How a nanobody meets a helix and a basic strand on a DUF1330 protein

The target is a DUF1330 domain-containing protein from Pelistega ratti, and the binder is a nanobody of 121 residues. Both are numbered sequentially along the chains shown, so nanobody positions do not follow an antibody numbering scheme.

Target sequence: MAAYIVMHIEVSNPAQYEQYKVLSSLAMKAHDAKILVRGGEEIVLEGESLKRTVIMEFPSVKAAQSFYHSSQYRRARNVREGAAKVDMCIIQGI

Starting design: QVQLVESGGGLVQAGGSLRLSCAASGFTISTYITYWYRQAPGKEREWVAAISSSLGVTRYADSVKGRFTISRDNAKNTVYLQMNSLKPEDTAVYYCNVESDSDNKGYREYWGQGTQVTVSA

Predicted structure:
């Protein structure tokens, strides 16, 4: 069963966040993450904007956890620190 | 029509230099993150270098740090890989890859056809 990482990001430091995007893209490629959404257009139907949204598909929750805790993605997360407010989770698909 | 075309590959002796070009048409390369990858015969494709979109932040694989330099010329819509102090283990097909960090048009990724680099002992 596929699993999904869903992120909502409010970027406060675009220059620093650009560095993160390079590192996170490399980590995504190293872990065969399937990018479904990466900052795509948002049409707000109810409530407030979720800012920037990223959705990645993995073959399992375990694969998503391996990506998140990987050395490649830890390096990206360290570079992101202070540059954005991030809400991020793994969701089990059906 | 969107294209990425690599050029500049060839045969060179160990210790020599080459400059690869990745020329883009149909889109503005500086709005994409650009990567160089390489693939040696019988091996998996591996990442070599990257340059970020607007700010031109560069990163390198450990195996090429200090020897390779990635750069971008926006006027020519081209990304370069300057390869110095080449070693036989640098022998591979080198690929240019670009990836958007989408605005409101969705995710896009393009690959070039590759250019052969052969480093003789």
């Amino acid at each position: 069963m596929a699993a999904y990482i869903v992120m909502h990001i409010e970027v406060s430091n675009p220059a620093q966040y650009e560095q993160y995007k390079v590192l996170s893209s490399l980590a995504m490629k190293a872990h065969d993450a399937k990018i479904l959404v990466r900052g795509g257009e948002e049409i707000v139907l109810e409530g407030e904007s979720l800012k920037r949204t990223v959705i990645m598909e993995f073959p399992s929750v375990k694969a998503a956890q391996s990506f998140y805790h990987s050395s490649q993605y830890r390096r990206a997360r360290n570079v992101r620190e202070g540059a954005a407010k991030v809400d991020m989770c793994i969701i089990q698909g059906i | 029509q969107v294209q990425l075309v690599e050029s500049g590959g060839g045969l060179v002796q160990a210790g020599g230099s080459l400059r690869l070009s990745c020329a883009a048409s149909g889109f503005t390369i500086s709005t994409y993150i650009t990567y160089w990858y390489r693939q040696a015969p019988g091996k998996e494709r591996e990442w070599v270098a990257a340059i970020s979109s607007s700010l031109g932040v560069t990163r390198y694989a450990d195996s090429v740090k200090g020897r390779f330099t990635i750069s971008r010329d926006n006027a020519k819509n081209t990304v370069y890989l300057q390869m110095n102090s080449l070693k036989p283990e640098d022998t591979a097909v080198y690929y240019c890859n670009v990836e958007s960090d989408s605005d409101n048009k969705g995710y896009r990724e393009y690959w070039g056809q590759g250019t052969q680099v052969t480093v003789s002992a």

Everything here is computed, not measured: the structures are models, and each change in binding reflects how a structure prediction model scores that variant's interface.

In the starting model, the nanobody's CDR2 lies along a target helix. S52, S53 and S54 hydrogen-bond to the target's E18, L55 packs on A15 and E18, and V57 packs on Q19. From CDR1, I33 packs on the target's K21 and V22, while Y35 packs on L26 and K29 and hydrogen-bonds to S25. CDR3 brings acidic side chains to a basic patch: E99 pairs with the target's K29 and R38, D101 with K21, R38 and R52, and E109 with K29. Y107 packs on I35 and R38.

Is S52R/L55I/V57I a gain-of-affinity substitution? All three mutations fall in CDR2, where S52 and L55 contact the target's E18 and V57 touches Q19. No, the model predicts reduced affinity, and the starting design remains the current lead. The nanobody settles in a different pose: R52 now pairs with the target's E42, I55 packs on V44, and I57 on E48 and L50. With the whole pose moved, the loss can't be assigned to any one mutation.

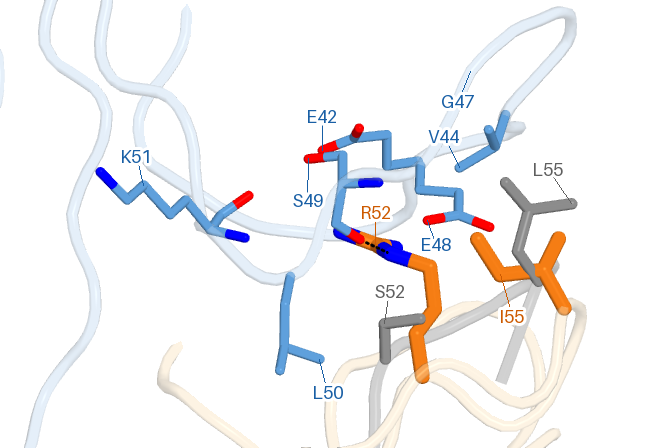
Close-up of S52R and L55I, with the old side chains in gray, the new ones in orange and target residues, including E42, V44 and E48, in blue; the old binder is laid onto the new pose. In every panel, a dashed line is a polar contact in that particular model; the text goes by what most predictions agree on, which may be fewer bonds.

Verdict on Y35W/S54R/N97D? Y35 sits in CDR1 against the target's S25, L26 and K29, S54 hydrogen-bonds to E18, and N97 in CDR3 lies near K29 with little contact. Detrimental, by prediction, so the lead stands. W35 packs on V22, S25, L26 and K29 but no longer hydrogen-bonds to S25. R54 pairs with the target's E18 yet sits near K21, and D97 pairs with K29. The lost hydrogen bond and the crowding of two positive charges may outweigh the new salt bridges, though the trial can't separate them.

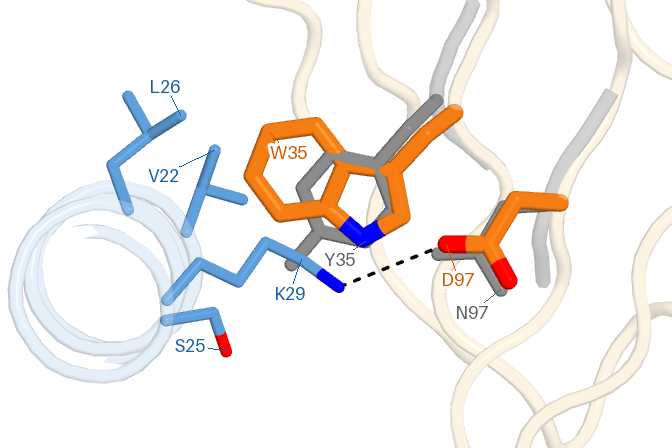
Close-up of Y35W and N97D, with the target's V22, S25, L26 and K29.

Does the L55Y/E99S/S102N variant show enhanced affinity over the current lead? L55 packs on the target's A15 and E18, E99 pairs with K29 and R38, and S102 lies loosely beside R38, G39 and R52. Yes, predicted affinity is enhanced, and all three mutations carry forward. Y55 adds packing on the target's P14, and N102 hydrogen-bonds to R52, while S99 gives up both salt bridges. The larger aromatic ring at 55 probably helps by covering more of the helix, but the three mutations came together and none can claim the gain.

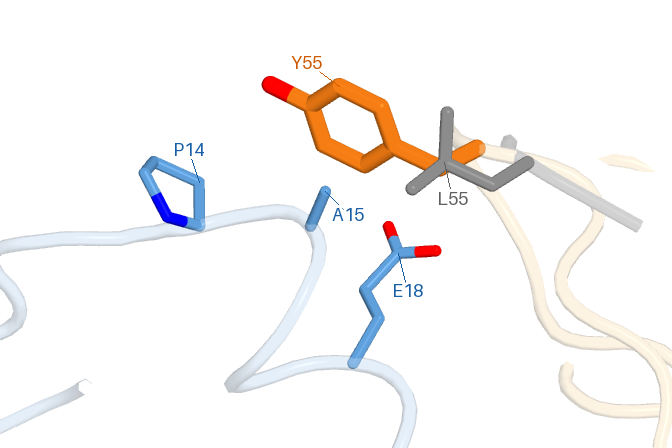
Close-up of L55Y, with the target's P14, A15 and E18.

Is S52I/V57T/D101S a gain-of-affinity substitution? S52 hydrogen-bonds to the target's E18, V57 packs on Q19, and D101 forms a salt bridge with K21. No, it is predicted to reduce affinity by a large margin, and the lead is kept. I52 packs on E18, Q19 and V22 but can't hydrogen-bond through its side chain. T57 still packs on Q19, and S101 keeps only a backbone hydrogen bond to K21. Losing the negative charge beside K21 is a likely contributor.

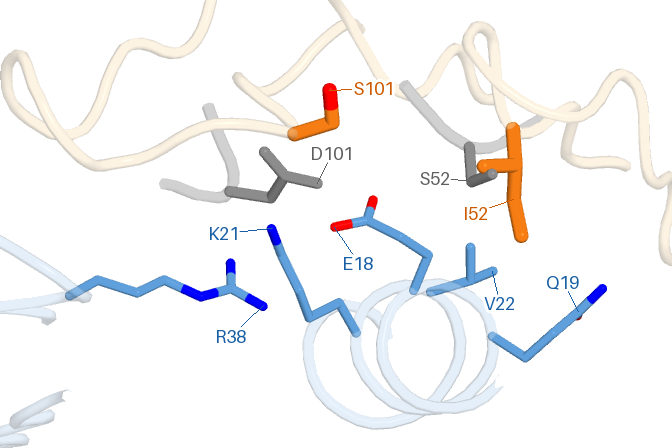
Close-up of S52I and D101S, with the target's E18, Q19, K21, V22 and R38.

Verdict on G56A/N102F/D103R? G56 lies near the target's E18 without much contact, N102 hydrogen-bonds to R52, and D103 sits close to R38, G39 and G40. Strongly detrimental, according to the model, so nothing changes in the lead. None of the three new residues is placed with any certainty, so there are no contacts to explain the fall. One possibility is that R103 puts a positive charge where the target is already basic.

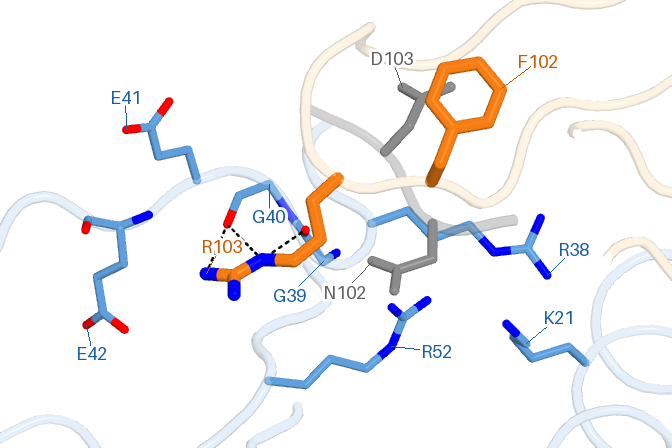
Close-up of D103R and N102F, with target residues including R38, G39, G40 and R52.

Does the V57F/S99E/N104T variant show enhanced affinity over the current lead? V57 packs on the target's Q19, S99 rests lightly near S25 and R38, and N104 packs on E41 and hydrogen-bonds to its backbone. Yes, enhanced in the prediction, and the three mutations join the lead. F57 now packs on A15 as well as Q19, E99 regains its salt bridges with K29 and R38, and T104 hardly contacts E41. More aromatic surface and a restored negative charge both fit the gain, but this trial doesn't separate them.

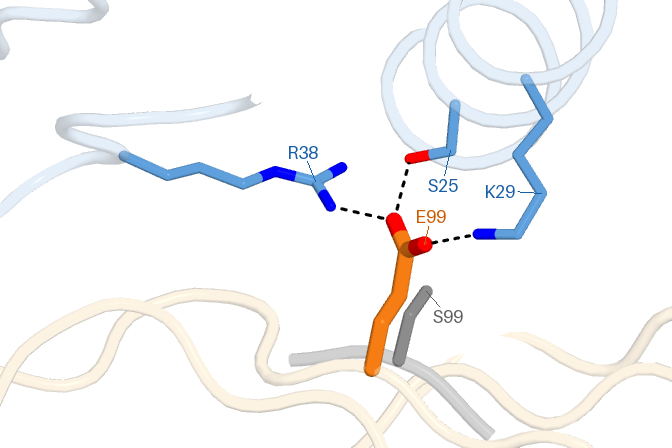
Close-up of S99E, with the target's S25, K29 and R38.

Is S53T/S54Y/Y55L a gain-of-affinity substitution? In the lead, S53 and S54 hydrogen-bond to the target's E18, and Y55 packs on P14, A15 and E18. No, predicted affinity falls, and the mutations are dropped. T53 and Y54 make only slight contact with E18, and L55 loses P14. Fewer hydrogen bonds to an acidic residue and a smaller side chain at 55 could each contribute.

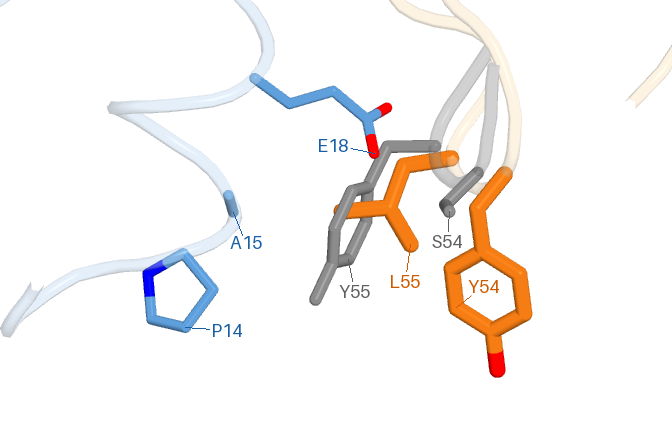
Close-up of Y55L and S54Y, with the target's P14, A15 and E18.

Verdict on F57V? This single mutation tests the phenylalanine that packs on the target's A15 and Q19. Detrimental, the model predicts, so F57 stays. V57 keeps Q19 but loses A15, and nearby I33 and Y37 each lose a packing contact too. The smaller side chain probably leaves part of the helix uncovered.

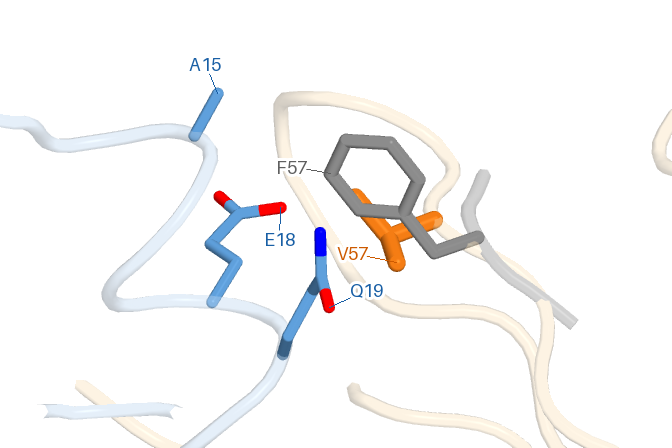
Close-up of F57V, with the target's A15, E18 and Q19.

Does the Y55G/N102S/T104N variant show enhanced affinity over the current lead? Y55 packs on the target's P14, A15 and E18, N102 hydrogen-bonds to R52, and T104 lies near E41. No, the prediction is comparable, and the lead is unchanged. G55 and S102 make no lasting contact, and N104 only brushes G39. F57 leaves A15 but packs on V22 and L23, which may offset what is lost at 55.

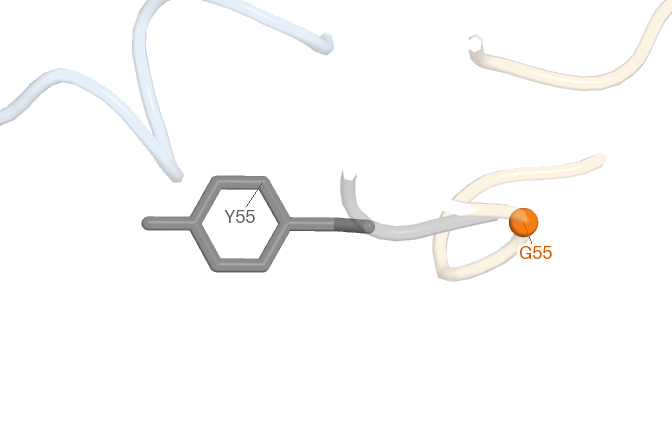
Close-up of Y55G, with the old binder laid onto the new pose and no target residue close enough to be drawn.

Is N102S a gain-of-affinity substitution? N102 hydrogen-bonds to the target's R52. No, predicted affinity is unchanged, and N102 remains in the lead. S102 makes no steady contact, which suggests that this polar link to R52 adds little.

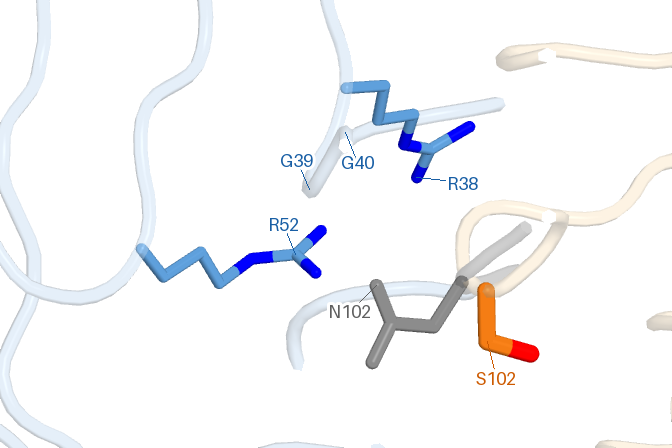
Close-up of N102S, with the target's R38, G39, G40 and R52.

Verdict on D101Y? D101 forms a salt bridge with the target's K21 and a backbone hydrogen bond to R52, although E18's like charge is close by. Strongly detrimental in the prediction, so D101 stays. Y101 packs on E18 and K21, but being uncharged it can't replace the salt bridge, the likeliest reason for the drop.

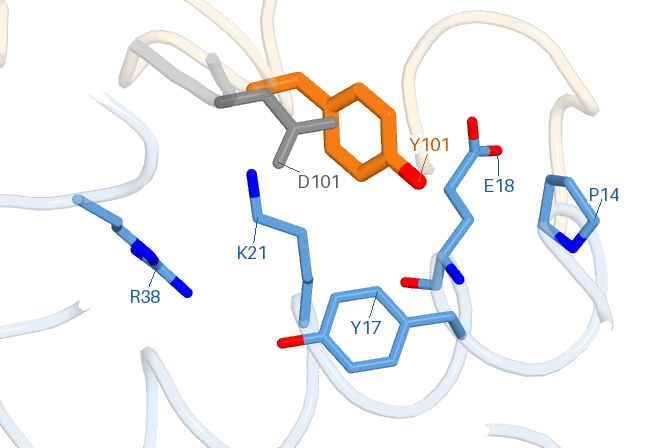
Close-up of D101Y, with the target's P14, Y17, E18, K21 and R38.

Does the N97Y variant show enhanced affinity over the current lead? N97 lies beside the target's K29 with little contact. No, it is predicted to be comparable, and the lead keeps N97. Y97 does pack on K29, but E109 loses its salt bridge with that same lysine, so one contact may simply be traded for another.

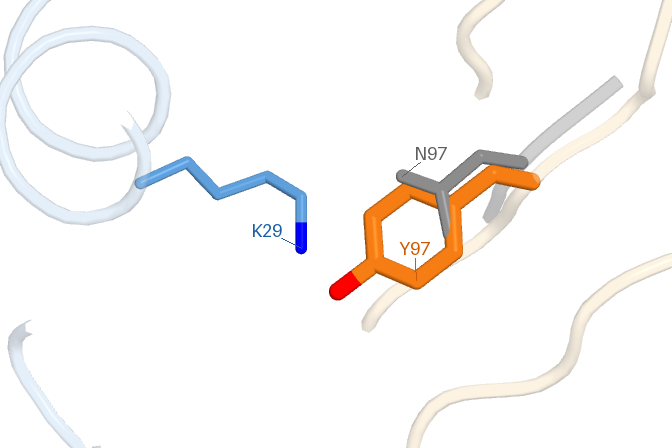
Close-up of N97Y, with the target's K29.

Is Y35F/S52N/N97R a gain-of-affinity substitution? Y35 hydrogen-bonds to the target's S25 and packs on L26, S52 hydrogen-bonds to E18, and N97 lies near K29. No, the model expects reduced affinity, and the lead holds. F35 still packs on S25 and L26 but has no hydroxyl for the hydrogen bond. N52 keeps its link to E18, while R97 sets a positive charge against K29. Either the missing hydroxyl or the charge clash could be to blame.

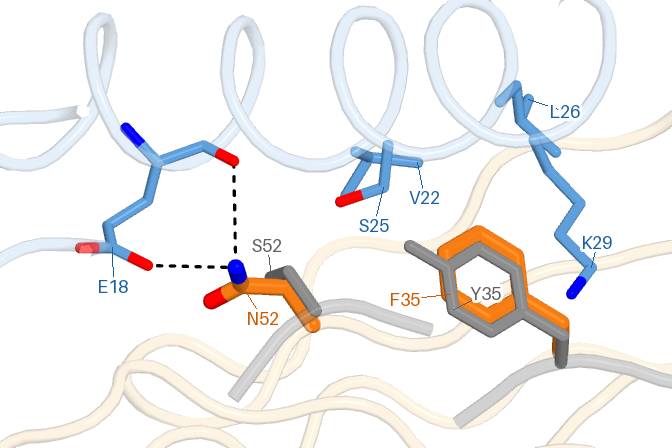
Close-up of Y35F and S52N, with the target's E18, V22, S25, L26 and K29.

Verdict on E99D? E99 forms salt bridges with the target's K29 and R38 and a hydrogen bond to S25. Neutral, by prediction, and E99 is retained. D99 keeps both salt bridges and loses only the hydrogen bond, so the negative charge seems to matter more here than the side chain's length.

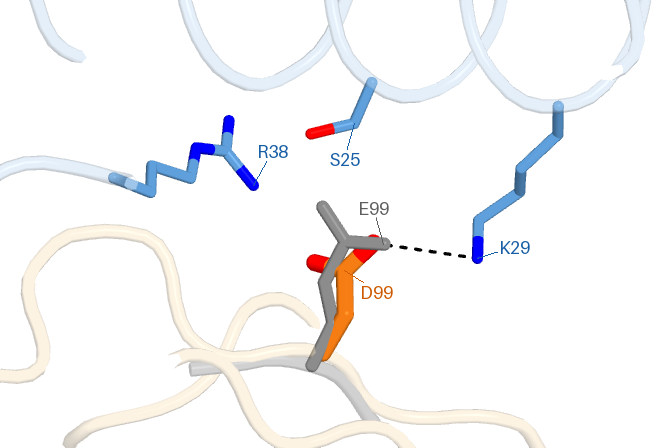
Close-up of E99D, with the target's S25, K29 and R38.

Does the I33D variant show enhanced affinity over the current lead? I33 packs on the target's K21 and V22. Yes, predicted affinity is enhanced, and I33D becomes part of the lead. D33 still packs on V22 but sits near E18, a like charge that would normally count against it. Y35 gains packing on V22 and S25, and W111 on K29. The contacts explain this gain only in part.

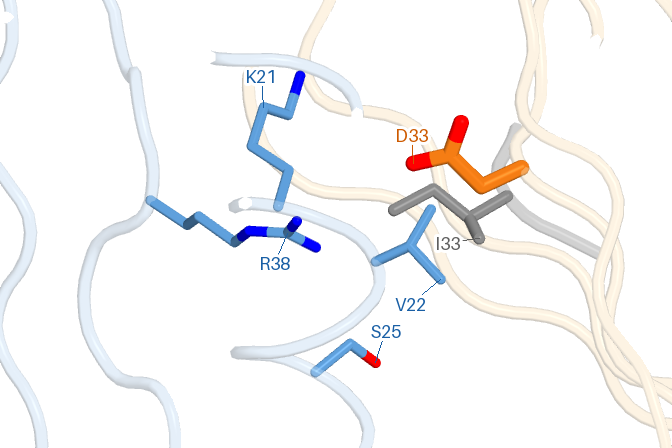
Close-up of I33D, with the target's K21, V22, S25 and R38.

Is E99D/G106D/Y107F a gain-of-affinity substitution? E99 pairs with the target's K29 and R38, G106 lies near R38 and G40, and Y107 packs on I35 and R38. No, affinity is predicted to fall, and the lead stays as it is. D99 keeps only K29, and neither D106 nor F107 holds a steady contact. Since E99D alone was neutral in an earlier lead, the loss more likely comes from G106D, Y107F or the combination.

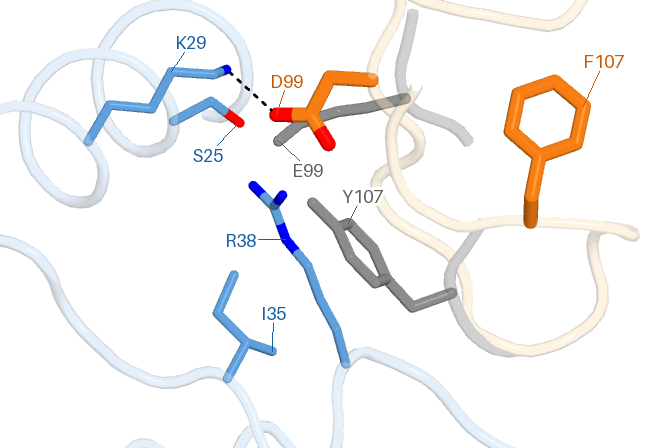
Close-up of E99D and Y107F, with the target's S25, K29, I35 and R38.

The best design is therefore the lead that took on I33D. It differs from the start by I33D, L55Y, V57F, S102N and N104T, and its predicted binding is far stronger than the starting design's.

Final design: QVQLVESGGGLVQAGGSLRLSCAASGFTISTYDTYWYRQAPGKEREWVAAISSSYGFTRYADSVKGRFTISRDNAKNTVYLQMNSLKPEDTAVYYCNVESDNDTKGYREYWGQGTQVTVSA

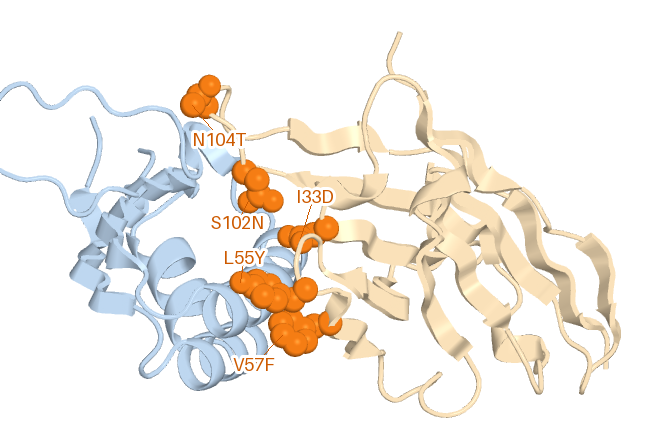
The whole final complex, with the target in pale blue, the binder in pale orange and the side chains that differ from the start as orange spheres.

What does this target want from a binder? The clearest signals come from mutations tried alone. At 101 the predictions favor aspartate, facing the target's K21, R38 and R52; tyrosine fails badly there, as does serine in company. At 57 they favor phenylalanine, which covers A15 and Q19 better than valine. At 33 they favor aspartate over isoleucine, for reasons the contacts leave partly open. At 99 either acid serves, though serine also appeared in one improved combination.

Other lessons are less certain because mutations came together. Small serines at 52, 53 and 54 suit E18, and every combination replacing them fared worse. Tyrosine at 35 combines packing with a hydrogen bond to S25, and combinations carrying tryptophan or phenylalanine there lost ground. Tyrosine at 55 arrived with a gain, yet glycine was tolerated in one combination. Position 102 accepts asparagine or serine. The predictions advise against giving up the acidic charge at 101, shrinking the aromatic at 57, or adding positive charge near K21, K29 or R38.